The target is a pyrrolo-quinoline quinone repeat domain-containing protein from Acidobacteriota.

Target sequence: MRLGGFARAAVALLCLASCAAAQGETLAPSAESNSPGAFQKATQTGAVTSAVFDFELSGFSYHIAANGNGRRTKGDKTRRFNLRPDRGDYIEGLYFSGYDGNLLLVCGVTDEETGGGLVVKLEQPSMRALWRQQIPAFNLGEPLREGRRLYVTGIGFVGALDLKTGMYEWKHAGLYENAGGKFNSFELPEIKGDEVLFRERPVDNTPGKTIRVSRKTGKIVRIE

Starting minibinder: MKVRIRVIPMKLNEKGRNPFFPIIVKVSSEKEVSSIAKDFKEYVKKHFLSGKGVPYAIDIEKL

Backbone model:
């Protein structure tokens, strides 16, 4: 049973720290825009249409309503912005990270009858969207950034976005039981050598399958 | 407490979105949720999916 984001946040932090030996190069502490960094989950107050998402980043406070209307504040200065989900959509779950001096947001969107995901790159200081990208899957997993690439997952879906353009470098949808696993949701993606691993979260205490994708070609190498 | 249970067929509609079937239930403990979710999944499968083998996911959220 998937309840709350506390386990997700703890797993994300532990995965990044515990992977230091296998991902030493991804722990580079250098410039914010090129450093390995986990997305963090915004603090949610309320639910459904009354949900509010709050976080702090780089000295600014962010407040985003369920309809995607947001504000960034520092002292008495406020800048408004909007994530512009489709009409009737509400935001469900929000991850944030800095990249190249700008803000990346990854969230679920739903109109209470359907769901999907949205990635938005917001320019600092203007808070204008540089790009938006749909994630054709609901029940999003925690995203992973690797340099200029963003790995996103959801129900039956794994993909990699180019963070400069917001375009998919590759994506694999329709990953159902006929592809070897249920693929209801995924753990945080894991970089391992020339592959990125998408581990299916276990269902009914049955070990999940892992989708192994070539980082170079974006092709599925194996499902095991 | 109140939880929302969604049964989510793993089939995208023309907008690239997953349809889902929600229910909100009041439960006294998290232990009740698993049983209710299983029953609701079978109800959805029987009454809205015509018993077809469409893959599905279940999402549960405290409200």
């Amino acid at each position: 049973m998937r309840l709350g984001g506390f386990a997700r946040a703890a797993v994300a932090l532990l995965c990044l720290a515990s992977c230091a030996a296998a991902q030493g190069e991804t722990l580079a502490p250098s410039a914010e825009s090129n450093s390995p960094g986990a997305f963090q989950k915004a603090t949610q107050t309320g639910a459904v249409t009354s949900a509010v998402f709050d976080f702090e980043l780089s000295g600014f406070s962010y407040h985003i309503a369920a309809n995607g209307n947001g504000r960034r504040t520092k002292g008495d200065k406020t800048r408004r912005f909007n994530l512009r989900p489709d009409r009737g959509d509400y935001i469900e779950g929000l991850y944030f990270s800095g990249y190249d001096g700008n803000l990346l947001l990854v969230c679920g969107v739903t109109d209470e009858e359907t769901g999907g995901g949205l990635v938005v790159k917001l320019e600092q200081p203007s808070m204008r969207a540089l790009w938006r990208q749909q994630i054709p899957a609901f029940n999003l997993g925690e995203p992973l950034r690797e340099g200029r690439r963003l790995y996103v997952t959801g129900i039956g879906f794994v993909g990699a976005l180019d963070l400069k353009t917001g375009m998919y470098e590759w994506k694999h949808a329709g990953l159902y039981e006929n592809a070897g696993g249920k693929f209801n949701s995924f753990e945080l993606p894991e970089i391992k050598g020339d592959e990125v691993l998408f581990r299916e979260r276990p269902v009914d205490n049955t070990p999940g399958k892992t989708i192994r994708v070539s980082r170079k070609t974006g092709k599925i190498v194996r499902i095991e | 407490m109140k939880v929302r249970i969604r049964v989510i067929p793993m089939k995208l509609n023309e907008k690239g979105r997953n349809p889902f079937f929600p229910i909100i239930v009041k439960v006294s403990s998290e232990k009740e949720v698993s049983s209710i979710a299983k029953d609701f999944k079978e109800y959805v499968k029987k009454h809205f999916l015509s018993g077809k083998g469409v893959p599905y996911a279940i999402d549960i959220e405290k409200l």

All structures and binding outcomes here come from prediction, and none has been measured.

## Round 1: positions 11, 17 and 30

The starting binder, which serves as the first reference, receives Lys11→His + Arg17→Asn + Glu30→Leu. The first two residues lie in a loop and the third in a helix. Their contacts are unknown, because this binder cannot be placed reliably on the target.

The predicted affinity conferred by these changes trails that of the reference, and they are dropped. The variant's placement is also uncertain, so contacts offer no explanation.

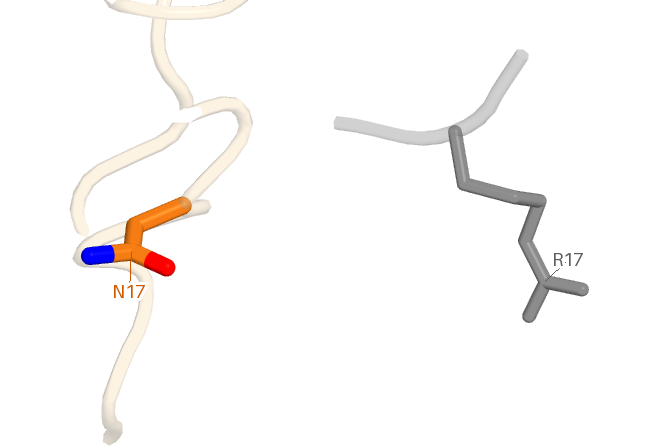
Arg17→Asn, with the old binder laid onto the new pose; close-ups show old side chains in gray, new ones in orange and target residues in blue, though none is near enough to draw here. Dashes in these pictures mark polar contacts in a single prediction; the text follows the consensus of the predictions, so the two can differ.

## Round 2: position 20

Phe20→Ala removes an aromatic ring from the binder's second strand, where no contacts can yet be assigned.

What follows is a predicted enhancement of binding, and this variant becomes the reference. It adopts a defined pose in which Ala20 forms a main-chain hydrogen bond with the backbone of target Glu113. Backbone pairing requires a close approach, which the bulky ring probably obstructed.

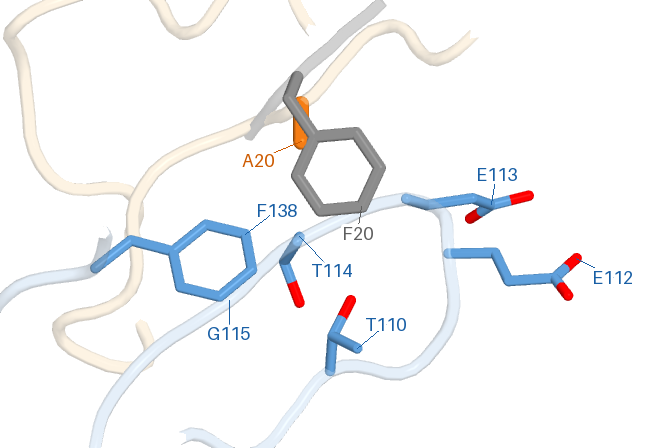
Phe20→Ala with target Thr110, Glu112, Glu113, Thr114, Gly115 and Phe138.

## Round 3: positions 4, 10 and 19

The changes are Arg4→Met + Met10→Gln + Pro19→Leu. In the reference, Arg4 on the first strand forms a salt bridge with target Glu92. The loop residue Met10 rests against target Ile155, Tyr176 and Lys182, while Pro19 only grazes Glu113 and Thr114.

The model expects binding to fall sharply, so the reference stands. The variant has no dependable pose. Losing a charge pair and making a packing residue polar could both contribute, but the effects cannot be separated.

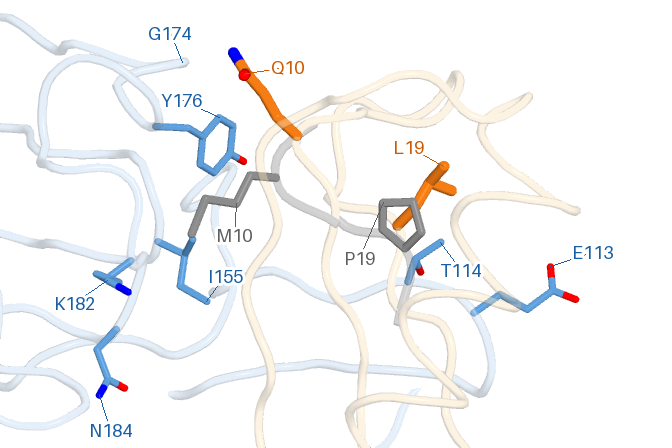
Met10→Gln and Pro19→Leu with target residues including Glu113, Thr114, Ile155, Tyr176 and Lys182.

## Round 4: position 8

Ile8→Val shortens a first-strand side chain that packs against target Phe138 and Ile155.

Against the target, this makes for a worse binder in prediction, and Ile8 stays. The docking becomes uncertain. Valine is one carbon smaller and may leave this hydrophobic patch underfilled.

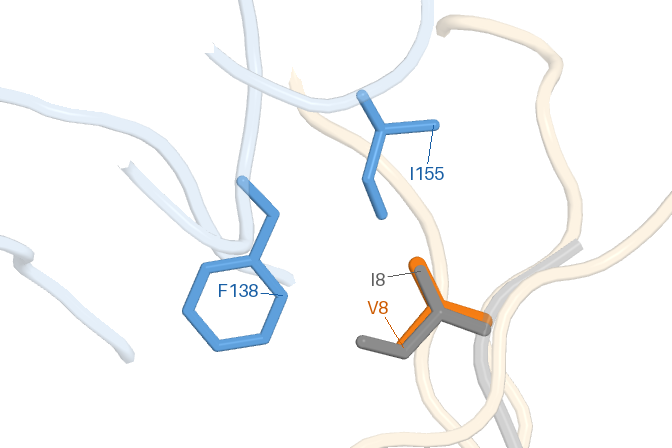
Ile8→Val with target Phe138 and Ile155.

## Round 5: positions 12, 17 and 20

This round combines Leu12→Lys + Arg17→Ser + Ala20→Asn. Leu12 lies against target Pro136, and Ala20 pairs with the Glu113 backbone. Arg17 forms salt bridges with target Asp86 and Asp89, hydrogen-bonds to Thr114, including its backbone, and packs along Thr114 and Gly115.

The computed affinity falls far short of the reference's, and the set is discarded. No clear pose emerges. Serine lacks arginine's reach and charge, and asparagine may crowd the backbone pairing, though no single change is isolated.

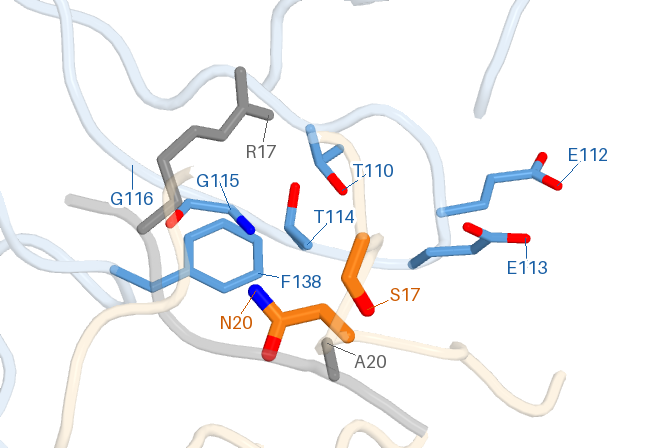
Arg17→Ser and Ala20→Asn, laid onto the earlier design's pose, with target Glu113, Thr114, Gly115, Phe138 and nearby residues.

## Round 6: positions 10, 11 and 12

Met10→Tyr + Lys11→Leu + Leu12→Val alters consecutive loop residues. Met10 packs on target Ile155, Tyr176 and Lys182, Lys11 brushes Tyr176, and Leu12 meets Pro136.

The modelled result is impaired binding, and none of the changes is kept. The variant cannot be positioned with confidence. A rigid tyrosine ring may fit poorly where methionine sat, but the neighbouring changes could equally be responsible.

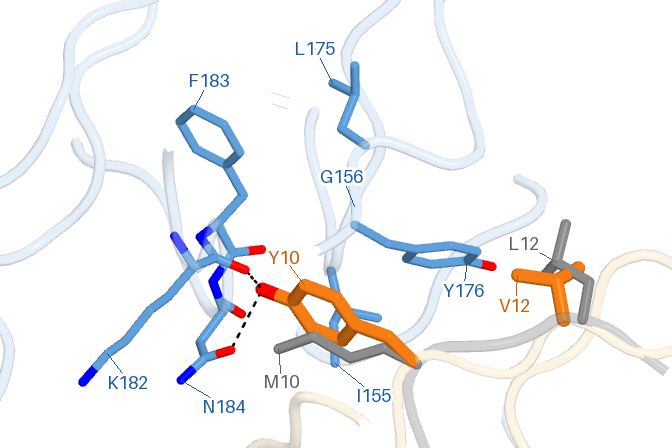
Met10→Tyr and Leu12→Val with target residues including Ile155, Leu175, Tyr176 and Lys182.

## Round 7: positions 17, 19 and 63

The binder receives Arg17→Asn + Pro19→Ser + Leu63→Phe. Arg17 engages target Asp86, Asp89, Thr114 and Gly115. Pro19 has only marginal contact with Glu113 and Thr114, as does the terminal Leu63 with Ala47.

Binding is expected to drop steeply, and the reference is retained. The pose is again unresolved. The neutral asparagine is the likeliest cause, since it cannot form salt bridges and the other replaced residues contribute little contact.

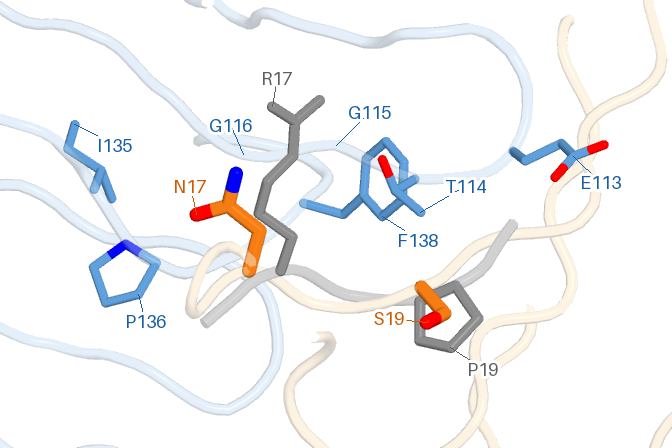
Arg17→Asn and Pro19→Ser with target Glu113, Thr114, Gly115, Pro136 and their neighbours.

## Round 8: position 17

Arg17→Glu reverses the charge of the loop residue that pairs with target Asp86 and Asp89 and hydrogen-bonds to Thr114.

This makes for a much worse predicted binder and is not carried forward. No reliable pose remains. Glutamate would place a negative charge beside the aspartates, probably turning attraction into repulsion. Together with the serine and asparagine variants, this suggests that the site needs a long, positive side chain.

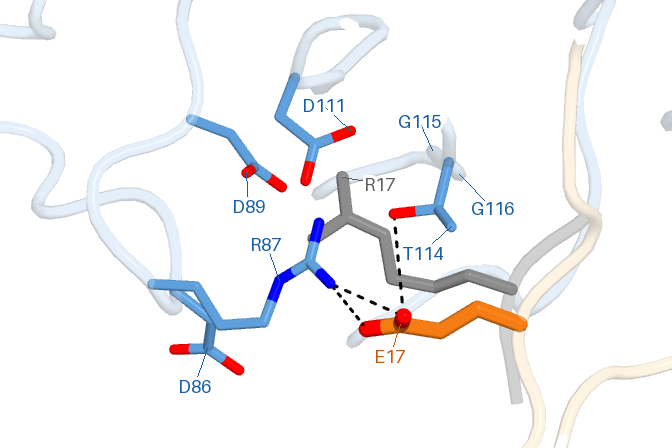
Arg17→Glu with target residues including Asp86, Asp89, Asp111, Thr114 and Gly115.

## Round 9: position 12

Leu12→Pro replaces the loop residue that packs against target Pro136.

The predicted affinity exceeds that of the reference, which this variant replaces. Pro12 makes only glancing contact with Pro136, so added packing does not explain the gain. Proline restricts backbone rotation and may hold the loop in a suitable shape.

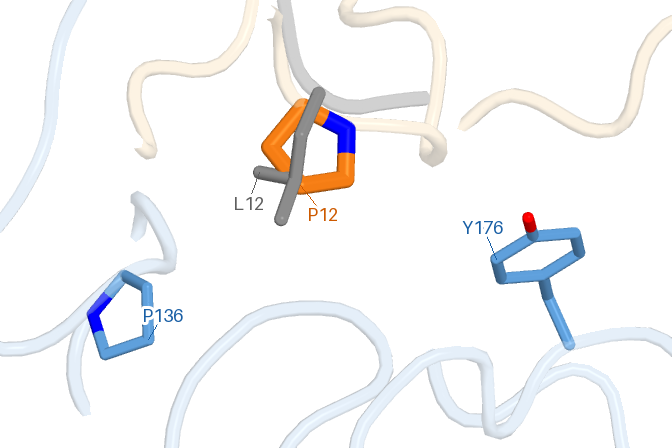
Leu12→Pro with target Pro136 and Tyr176.

## Round 10: positions 9, 18 and 61

The changes are Pro9→Asn + Asn18→Gln + Glu61→Leu. Neither Pro9 nor Glu61, on the first and third strands, has a persistent target contact. The loop residue Asn18 pairs its backbone with that of target Gly115, while its side chain packs on Phe138 and hydrogen-bonds to that residue's backbone.

In the model, what follows is stronger binding, and all three changes join the reference. Gln18 keeps those interactions, adds packing on Ala137 and gains a hydrogen bond to the Ile155 backbone. Leu61 lightly touches target Val48, and Asn9 has no lasting contact. Glutamine's longer reach is a plausible cause, although it is not tested alone.

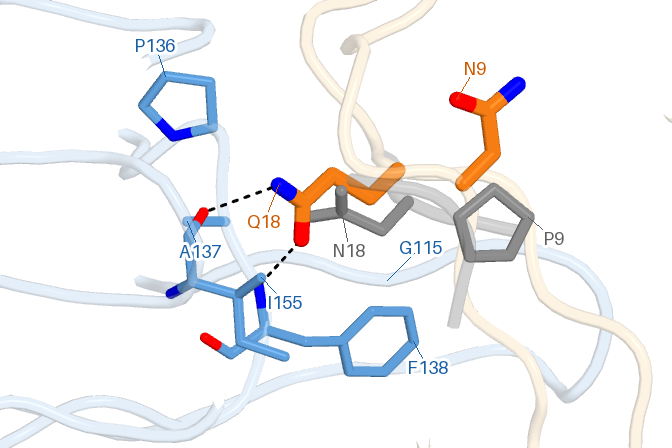
Asn18→Gln and Pro9→Asn with target Gly115, Pro136, Ala137, Phe138 and Ile155.

## Round 11: positions 6, 8 and 13

This round applies Arg6→Met + Ile8→Leu + Asn13→Glu. On the first strand, Arg6 forms a salt bridge with target Glu92 and packs on Phe138, while Ile8 contacts Phe138 and Ile155. Asn13, in the loop, skims Thr114.

The model expects binding to fall substantially, so the set is dropped. Met6 packs on Phe138 and Asn139 but loses the salt bridge. Leu8 keeps isoleucine's partners, and Glu13 lies against Pro136. Elsewhere, binder Ala20 gains packing on Thr114, and Gln18 loses its packing on Phe138. The new contacts probably fail to offset the lost charge pair and the disturbance at Gln18.

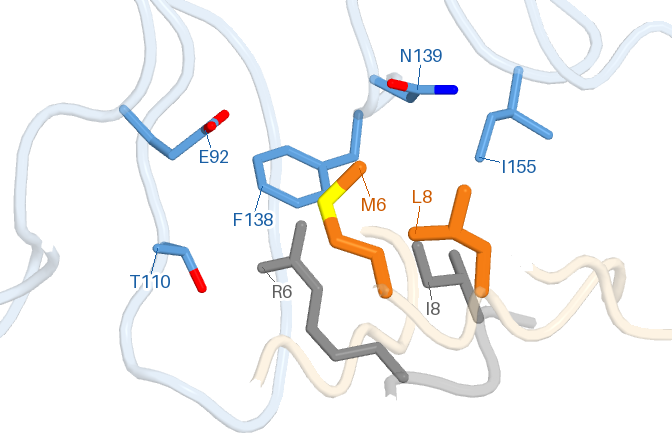
Arg6→Met and Ile8→Leu with target Glu92, Thr110, Phe138, Asn139 and Ile155.

## Round 12: position 57

Ala57→Asp puts a charge on the third strand, where the alanine methyl group meets target Ile155.

The predicted result is a far worse binder, and Ala57 is kept. The variant finds no convincing pose. A carboxylate pressed against isoleucine would likely lose its surrounding water without gaining a polar partner.

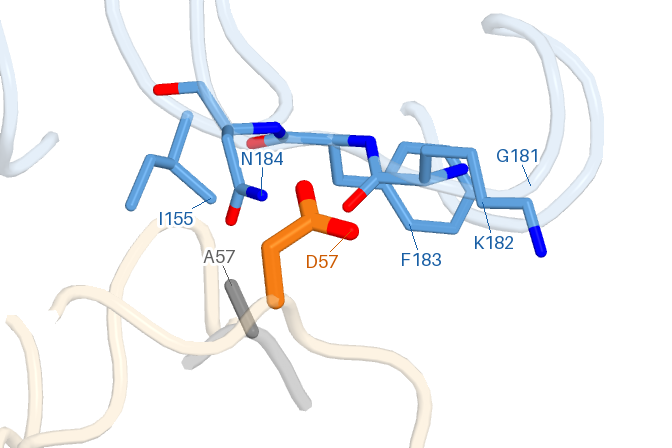
Ala57→Asp, laid onto the earlier design's pose, with target Ile155, Gly181, Lys182, Phe183 and Asn184.

## Round 13: position 18

Gln18→Leu replaces an amide side chain that hydrogen-bonds to the backbones of target Phe138 and Ile155 and packs on Ala137 and Phe138. The main chain of Gln18 also pairs with Gly115.

The computed affinity trails the reference's by a wide margin, and Gln18 stays. The binder's placement becomes doubtful. Leucine can pack but cannot make the side-chain hydrogen bonds available to asparagine and glutamine, so the site appears to need a polar tip despite its hydrophobic neighbours.

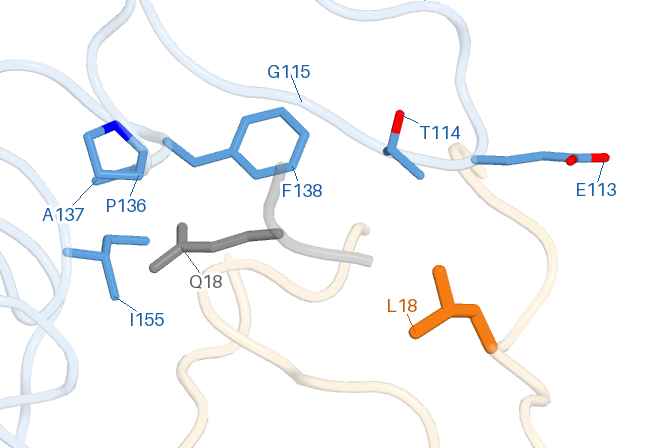
Gln18→Leu, laid onto the earlier design's pose, with target residues including Gly115, Ala137, Phe138 and Ile155.

## Round 14: position 56

Tyr56→Leu changes a third-strand residue with no consistent target contact.

The predicted consequence is enhanced binding, and the variant becomes the reference. Leu56 makes no regular contact either, so the interface does not explain the gain. An effect on the binder's own fold is possible.

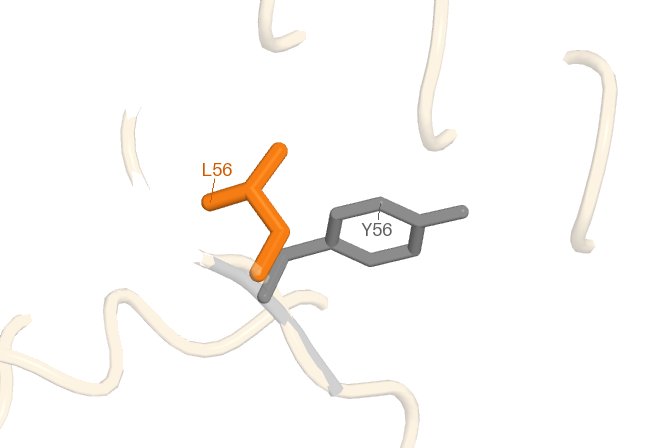
Tyr56→Leu, with no target residue close enough to draw.

## Round 15: positions 10, 19 and 22

The changes are Met10→Val + Pro19→Lys + Pro22→Ile. Met10 now packs on target Ile155 and Tyr176. On the second strand, Pro19 grazes Glu113 and Thr114, and Pro22 grazes Glu112.

Binding is expected to rise, and all three changes are kept. Val10 packs on target Gly174 instead, Lys19 remains a marginal contact, and Ile22 settles against Glu112. Binder Gln18 also gains packing on Pro136, and Leu61 on Val48. The strand may sit better with isoleucine in place of proline, but the credit cannot be divided among the changes.

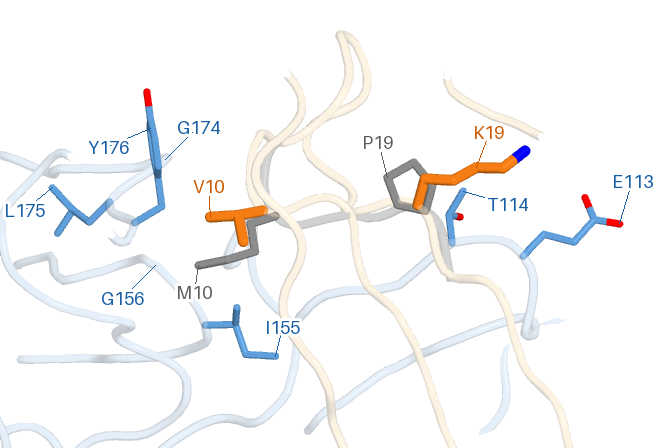
Met10→Val and Pro19→Lys with target residues including Glu113, Thr114, Ile155, Gly174 and Tyr176.

## Final design and target preferences

The round 15 variant is the best design overall. It has a confidently modelled interface and is predicted to bind far better than the starting binder.

Final sequence: MKVRIRVINVKPNEKGRQKAFIIIVKVSSEKEVSSIAKDFKEYVKKHFLSGKGVPLAIDILKL

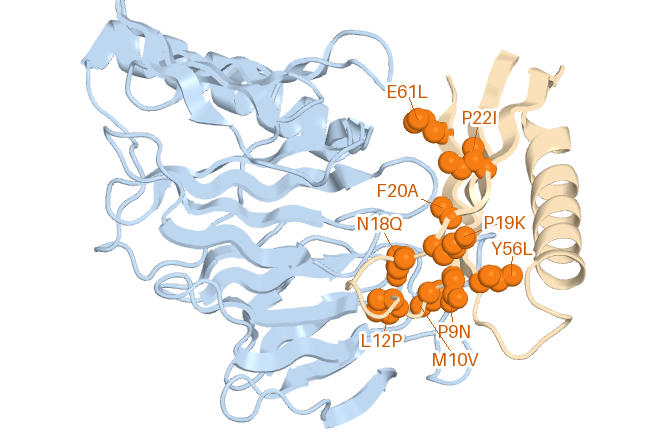
The final complex, with the target in pale blue, the binder in pale orange and side chains that differ from the start as orange spheres.

The predictions favor positive side chains at the target's acidic sites: binder Arg17 at Asp86 and Asp89, and Arg4 and Arg6 at Glu92. Only position 17 has support from a change made alone. They also favor an amide at binder position 18, with glutamine reaching the Phe138 and Ile155 backbones, and a small alanine at position 20, where the main chain pairs with target Glu113.

The preferred packing residues are nonpolar: binder Ile8 on target Phe138, Ala57 on Ile155, and Pro12 beside Pro136 and Ala173. Val10, Ile22, Pro55 and Leu61 add contacts with target Gly174, Glu112, Tyr176 and Val48, respectively, and the Lys15 backbone hydrogen-bonds to target Gln134. The individual value of these additional contacts is untested.

The predictions disfavor removing the arginines or reversing the charge at binder position 17, placing a bulky ring at 20, shortening Ile8, introducing an acid at 57, and replacing the amide at 18 with a hydrocarbon.